User: The target is the FDX-ACB domain of the phenylalanine--tRNA ligase beta subunit from Leptospira biflexa serovar Patoc.

Target sequence: SHFPQGQLDLSLIMNESDPTESFANLVKTLRIPELESVFVQTIFQGESVGEGKKSVTYRFILMSYDKTFTQDRFKELSDRLVETAKSNGYSLR

Starting antibody Fv: VH: EVQLVQSGAEVKKPGASVKVSCKASGYTFILFAMHWVRQAPGQGLEWIGYIPPFSGSTTYRRKFQGRVTMTADTSTSTVYMELSSLRSEDTAVYYCARPSDYYSAMAYWGQGTLVTVSS VL: DVQVTQSPSSLSASVGDRVTITCRSSQSLVDSRGTNLLSWYLHKPGKAPQLLIYEASNRASGVPDRFSGSGSGTDFTLTISSLQPEDFATYYCQQGISTTRTFGQGTKVEIK

Structure prediction before any mutation:
């Protein structure tokens, strides 16, 4: 493909014991057509995140079926992922 | 249309447990966490915790850790909150609540369930 | 836990009055996208709480224009521009920045 991939990262604060795959699997149920993959980029624990909590950064790889991603579409997908996280009780880092 | 319908009032003795249900309809159940909030007589609103039905990974306020259990049954679109080792100060109206489609604030509330704990 | 504290605890007002309630947080309520995660609720005895304001300043669906929210960071205000008979109730702020939510202690608005 000659179309550039989109990439975005989303960092979520959750309980230390929460499975990291839960959010990734939930996002897959949304059946976003541009979503090629989602995976855990980093996990961080420390004073800034809080006791008993962790920060998990997810990386989303988006494939465009148009010639280029529009800024509006990219924002729409990013907003949808954020809304899904917030609706499921996660906090953004 | 989003609806949250809770089970009826309960009277319990100290030391017992109570299990309150919240049946959801009008939306995709697995996409939204369900929160529980209570109000004891003469007190303000107190958040108890939430359950995301997809994962089942609950979060409880520390004060309730060890006494509260939340579960979700996706086949009936119903969330349950069980509170054990009941005390008189657990007398309250218990609400289930769901976030809006677009933001995290609780836009939808059940009608409330009065739980009375008395000898 | 993130603490939110309301002021005043109660107030007396007449129909038509401008009412101001404040909410102060022990921590910033701004998330990494710049959103202030503070909401306001109205609660009357015997009824479920009703969402008034989300994300500090946005009115929820069906909420009259006389309700407005303002503020950022740690300091937030709910304003009722012209109090109506149905507005006598207890008002709560609630923070959503932490996975463990907290409500303010409430502000009871009573008829003078």
């Amino acid at each position: 493909s000659h179309f550039p991939q989109g990439q975005l990262d989303l960092s979520l604060i959750m309980n230390e014991s929460d499975p990291t795959e839960s959010f990734a699997n939930l996002v897959k149920t949304l059946r976003i057509p541009e979503l090629e993959s989602v995976f855990v980029q980093t996990i961080f624990q420390g004073e800034s995140v809080g006791e008993g909590k962790k920060s998990v950064t997810y990386r989303f790889i988006l494939m465009s079926y148009d010639k280029t991603f529009t800024q509006d579409r990219f924002k729409e997908l990013s907003d949808r992922l954020v809304e899904t996280a917030k609706s499921n009780g996660y906090s953004l880092r | 249309e989003v609806q949250l319908v809770q089970s009826g009032a309960e009277v319990k003795k100290p030391g017992a447990s109570v299990k309150v249900s919240c049946k959801a309809s009008g939306y995709t159940f697995i996409l939204f966490a369900m929160h529980w909030v209570r109000q004891a007589p003469g007190q303000g609103l107190e958040w108890i915790g939430y359950i995301p039905p997809f994962s089942g990974s609950t979060t409880y306020r520390r004060k309730f850790q060890g006494r509260v259990t939340m579960t979700a049954d996706t086949s009936t679109s119903t969330v349950y909150m069980e509170l054990s080792s009941l005390r008189s100060e657990d007398t309250a109206v218990y609400y289930c609540a769901r976030p809006s489609d677009y933001y995290s604030a609780m836009a939808y509330w059940g009608q409330g369930t009065l739980v009375t704990v008395s000898s | 836990d993130v603490q939110v504290t309301q002021s005043p605890s109660s107030l007396s007002a007449s129909v038509g009055d401008r009412v101001t309630i404040t909410c102060r947080s022990s921590q910033s309520l701004v998330d990494s996208r710049g959103t202030n995660l503070l909401s306001w609720y109205l609660h009357k005895p015997g009824k479920a709480p009703q969402l008034l304001i989300y994300e500090a300043s946005n009115r929820a669906s069906g909420v009259p224009d006389r309700f407005s929210g303002s503020g950022s960071g740690t300091d937030f205000t709910l304003t009722i521009s012209s109090l109506q008979p149905e507005d006598f109730a207890t008002y709560y702020c609630q923070q959503g920045i932490s996975t463990t939510r907290t409500f303010g202690q409430g502000t009871k608005v009573e008829i003078k």

Where is the site?

Reply: It spans the target's helical residues S22 to T29 and K75 to N88, the loop from G89 to R93, and strand residues including N15 and K53. Numbering is sequential along each chain, and antibody residues always carry VH or VL. All structures and binding effects here are computed predictions, not measurements.

User: What does VH P99A + VL I97V do?

Reply: VH P99 rests on target S87, and the VL I97 backbone hydrogen-bonds to S91. The variant shows a large predicted loss. No reliable pose emerges, and this pair alone cannot show which mutation is responsible.

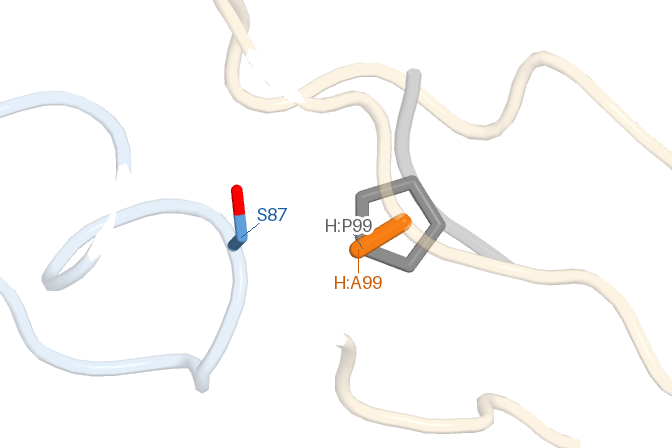
VH P99A beside target S87, with the old side chain gray, the new one orange and target residues blue. Throughout, dashed lines are the polar contacts of just the one model drawn; the text follows the consensus of the predictions, so the two can differ.

User: And VL I97V alone?

Reply: The isoleucine reaches S91 through its backbone, and predicted binding is essentially unchanged. Valine keeps that bond, which points to VH P99A as the likely cause of the previous loss.

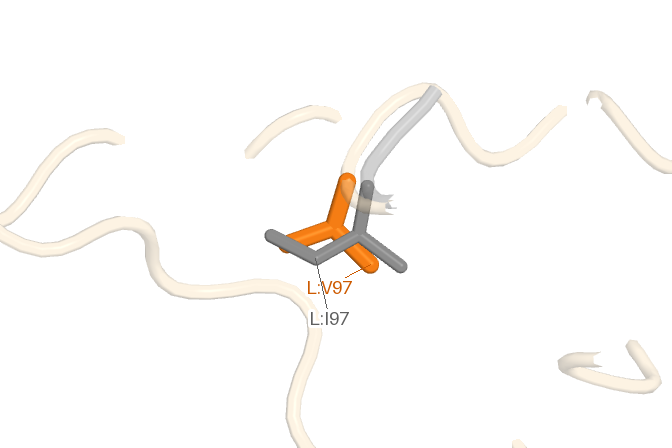
Close-up of VL I97V.

User: What about VH F54L + VH S100L?

Reply: VH F54 lies against target N25, L26 and T29, while VH S100 grazes S87. A large loss is predicted. Without a dependable pose, contacts cannot explain it.

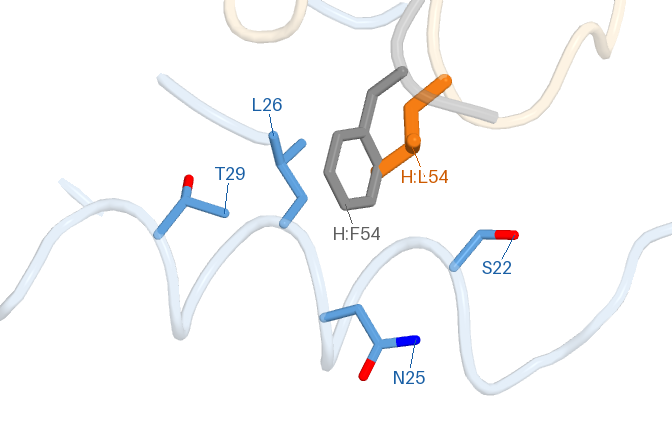
VH F54L with target S22, N25, L26 and T29.

User: How does VL R33W + VL R101K fare?

Reply: VL R33 forms a salt bridge with D79, hydrogen-bonds to S78 and touches V82 and L92; VL R101 brushes K86 and G89. The pair brings a large predicted loss. Its placement is uncertain, but tryptophan cannot make the salt bridge, which may contribute.

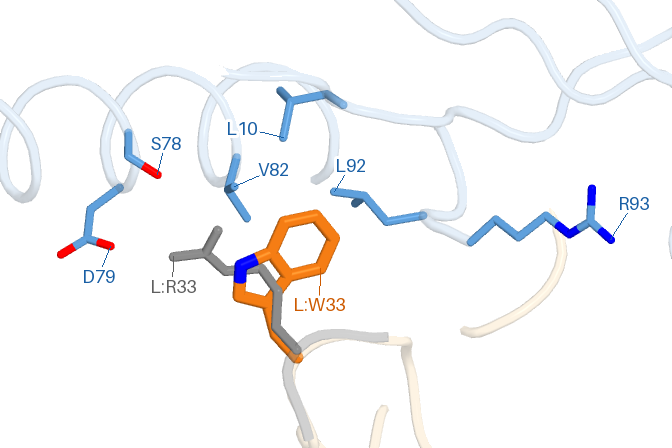
VL R33W with target S78, D79, V82 and L92.

User: And VH P99L + VL T35K?

Reply: The proline sits on S87, and VL T35 only skims K86. This gives a predicted loss. The pose shifts, leucine hardly reaches S87, and VH Y50 loses its bond to G89. The new lysine lies near target K75, so repulsion may play a part.

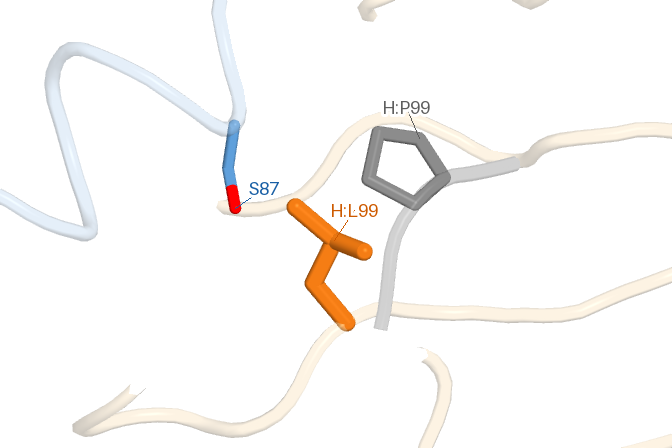
VH P99L beside target S87.

User: What happens with VH F54M + VL T99Q?

Reply: VH F54 covers N25, L26 and T29; VL T99 hydrogen-bonds to K53 and, through its backbone, S91. Predicted binding stays about level. Methionine still covers N25 and L26, while glutamine bonds to K53 and the G89 backbone, so both seem adequate substitutes. Neither is kept.

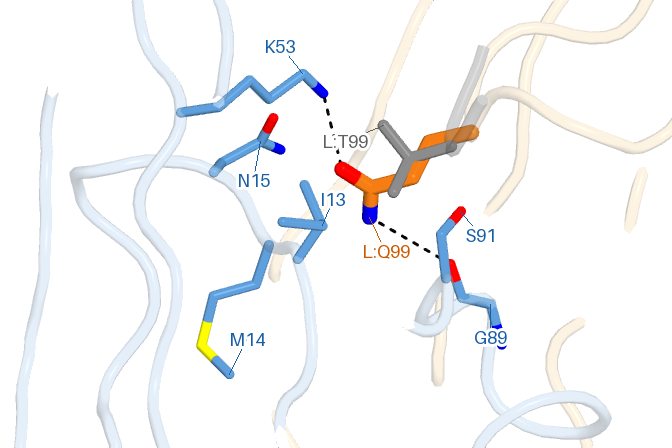
VL T99Q with target N15, K53, G89 and S91.

User: What about VH F54Y?

Reply: The phenylalanine meets that same N25, L26 and T29 patch. Adding a hydroxyl causes a large predicted loss. No trustworthy pose results; perhaps the patch cannot accommodate a polar tip on the ring.

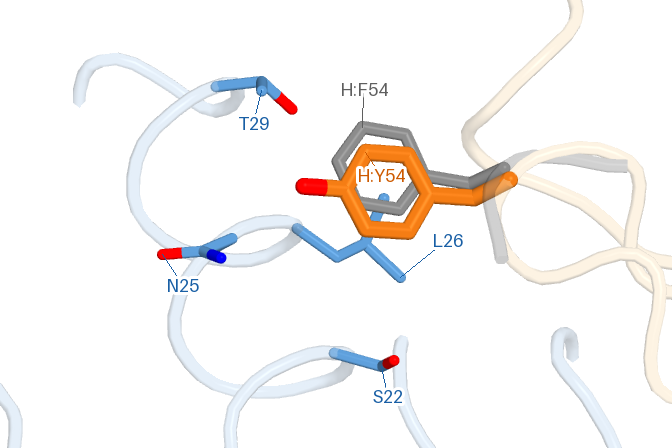
VH F54Y with target S22, N25, L26 and T29.

User: And VL D31L + VL S32D?

Reply: VL D31 pairs with the charge of K86 and touches L92, and VL S32 bonds to the R93 backbone. The predicted loss is large. The complex is not confidently placed, though removing an acidic partner of K86 is a plausible cost.

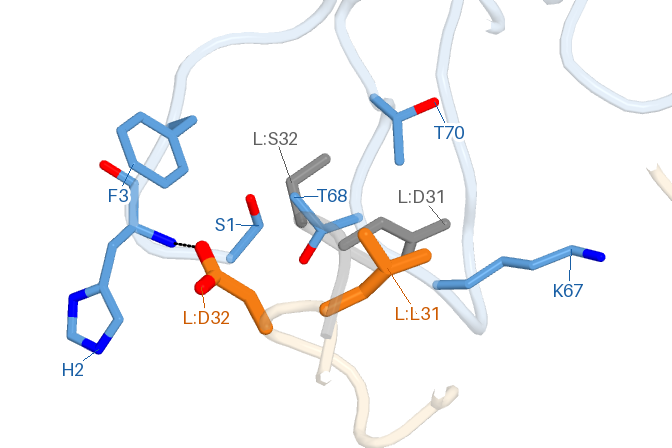
VL D31L + VL S32D, with the parent overlaid on the variant's pose, near target S1, H2, F3, K67, T68 and T70.

User: What does VH P99N + VH Y102K do?

Reply: VH P99 contacts S87, and VH Y102 scarcely reaches E83. There is a slight predicted gain, and this variant replaces the starting design as the parent. Asparagine keeps the S87 contact and adds a hydrogen bond to the K86 backbone. Lysine settles against E83, where its positive charge probably suits the acid.

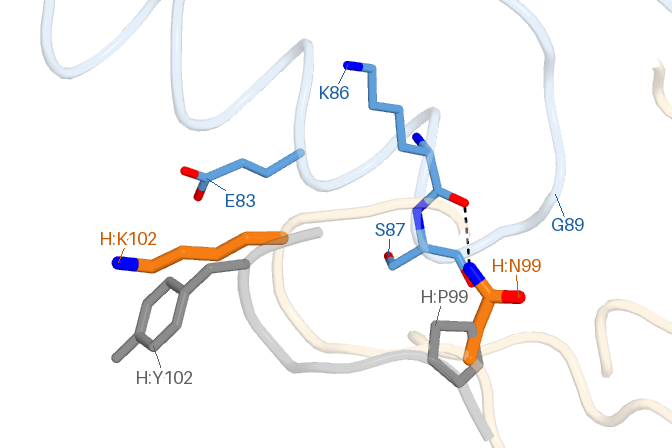
VH P99N + VH Y102K with target E83, K86, S87 and G89.

User: What if VH K102Y restores the tyrosine?

Reply: The lysine lies against E83, and reverting it produces a large predicted loss. Tyrosine touches both E83 and K86, but the bonds from VH T59 to N15 and VL I97 to S91 disappear. The previous gain therefore appears to need the lysine, at least alongside VH N99.

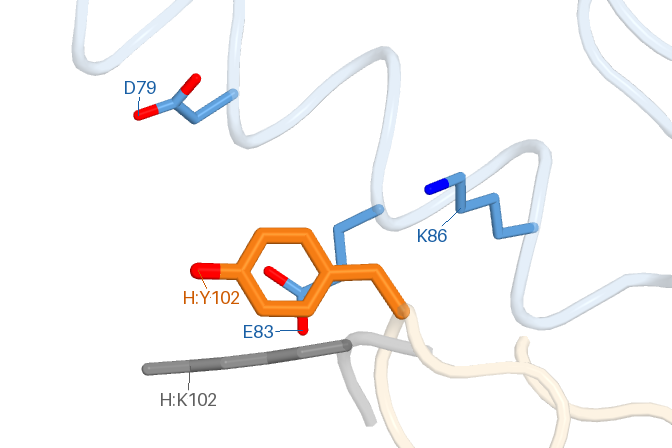
VH K102Y with target D79, E83 and K86.

User: How about VL I97V + VL T99N?

Reply: Both old residues bond to S91 through their backbones, and the threonine also bonds to K53. The result is a predicted gain, and both mutations enter the parent. Asparagine keeps the threonine's bonds and adds one to N15. Valine now only brushes S91, while the VL S98 backbone bonds to it. Since VL I97V was neutral in the earlier parent, the asparagine's amide is the likelier contributor.

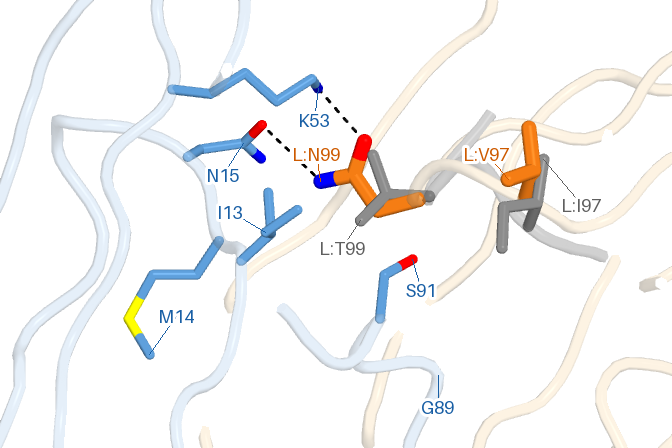
VL I97V + VL T99N with target N15, K53, G89 and S91.

User: And VH K102R + VL E55Y?

Reply: VH K102 leans on E83, and VL E55 lightly touches K86. A loss is predicted. Tyrosine hydrogen-bonds to E83, but arginine makes little contact there, and VH N99 comes off S87. Either a poorer arginine fit or one less acid near K86 could be responsible.

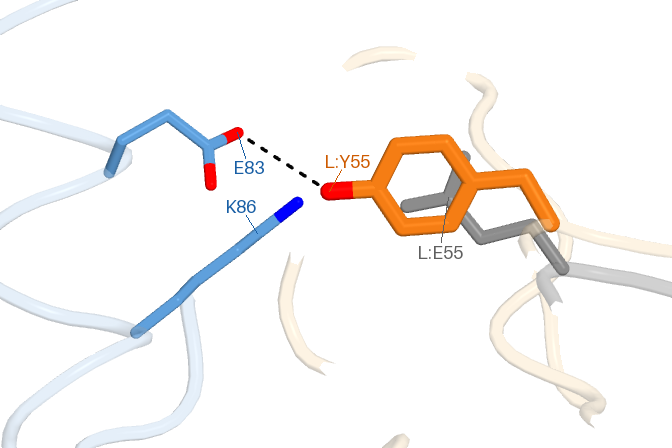
VL E55Y with target E83 and K86.

User: What about VH F32H + VH K102S?

Reply: VH F32 presses on S87, and VH K102 on E83. This variant suffers a large predicted loss. Histidine retains the S87 contact, but serine has no stable partner, and VH D101 ends up near E83. Exchanging a favorable charge pairing for two neighboring acids may explain it, although the histidine could also contribute.

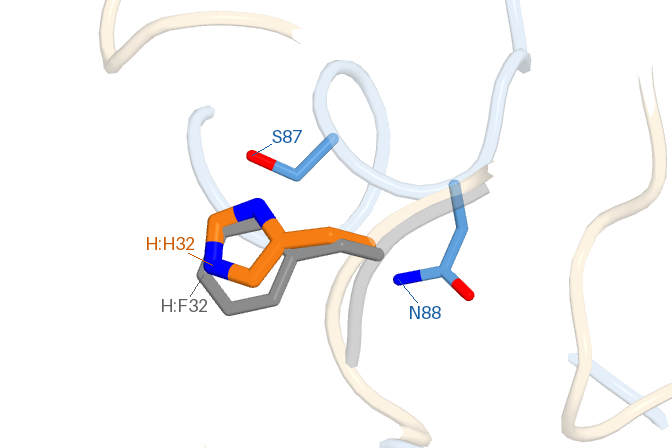
VH F32H with target S87 and N88.

User: How does VH S55T + VL S32Y compare?

Reply: VH S55 grazes S22, while VL S32 touches R93 and bonds to its backbone. The prediction hardly moves, so the parent stays. Threonine sits closer against S22, and tyrosine lies on L92 and R93 without the hydrogen bond. Added packing may simply offset what is lost.

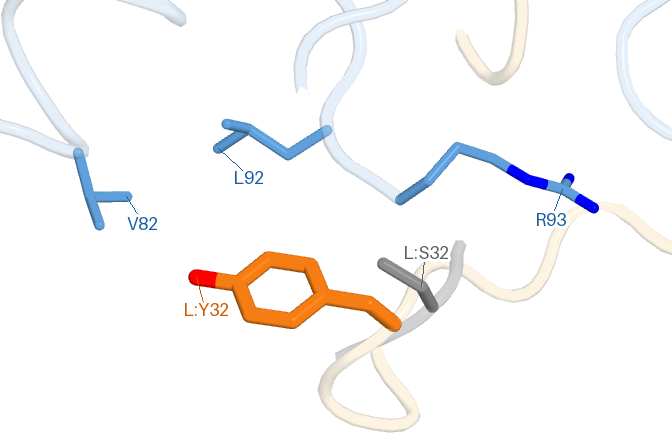
VL S32Y with target V82, L92 and R93.

User: And VL L37E?

Reply: VL L37 has no consistent target contact. Replacing it yields a predicted gain, and the mutation is kept. Glutamate forms a salt bridge with K86, which probably drives the gain by giving an idle position a complementary charge. Nearby, VL R33 regains its salt bridge with D79, although VH L31 loses contact with L26 and L30.

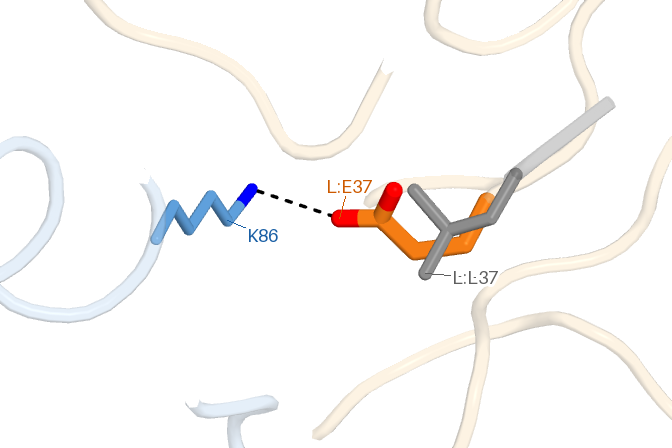
VL L37E beside target K86.

User: Which design is best overall?

Reply: It carries VH P99N + VH Y102K + VL L37E + VL I97V + VL T99N, a large predicted gain over the start, with a confidently modelled interface.

Final sequence: VH: EVQLVQSGAEVKKPGASVKVSCKASGYTFILFAMHWVRQAPGQGLEWIGYIPPFSGSTTYRRKFQGRVTMTADTSTSTVYMELSSLRSEDTAVYYCARNSDKYSAMAYWGQGTLVTVSS VL: DVQVTQSPSSLSASVGDRVTITCRSSQSLVDSRGTNELSWYLHKPGKAPQLLIYEASNRASGVPDRFSGSGSGTDFTLTISSLQPEDFATYYCQQGVSNTRTFGQGTKVEIK

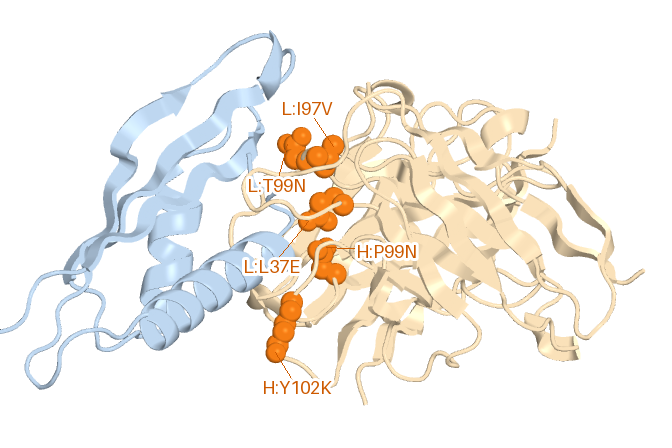
The final complex, with the target pale blue, the binder pale orange and side chains that differ from the start as orange spheres.

User: What does this target want from a binder?

Reply: The predictions favor matching the charges along one target helix: acids at VL 31, 37 and 55 around K86, arginine at VL 33 for D79, and lysine at VH 102 against E83. They also favor short amides, with VH N99 bonding to the K86 backbone and VL N99 to N15 and K53. VH 54 suits phenylalanine, or perhaps methionine, against N25 and L26. VH F32, VH A33 and VH Y50 cover S87 to G89, while backbone bonds hold S91 and R93, which may explain the tolerance at VL 97.

The clearest things to avoid are tyrosine at VH 54 and, alongside VH N99, at VH 102. Paired mutations also argue, less directly, against alanine or leucine at VH 99, lysine at VL 35, and removing the charged partners of D79 or K86.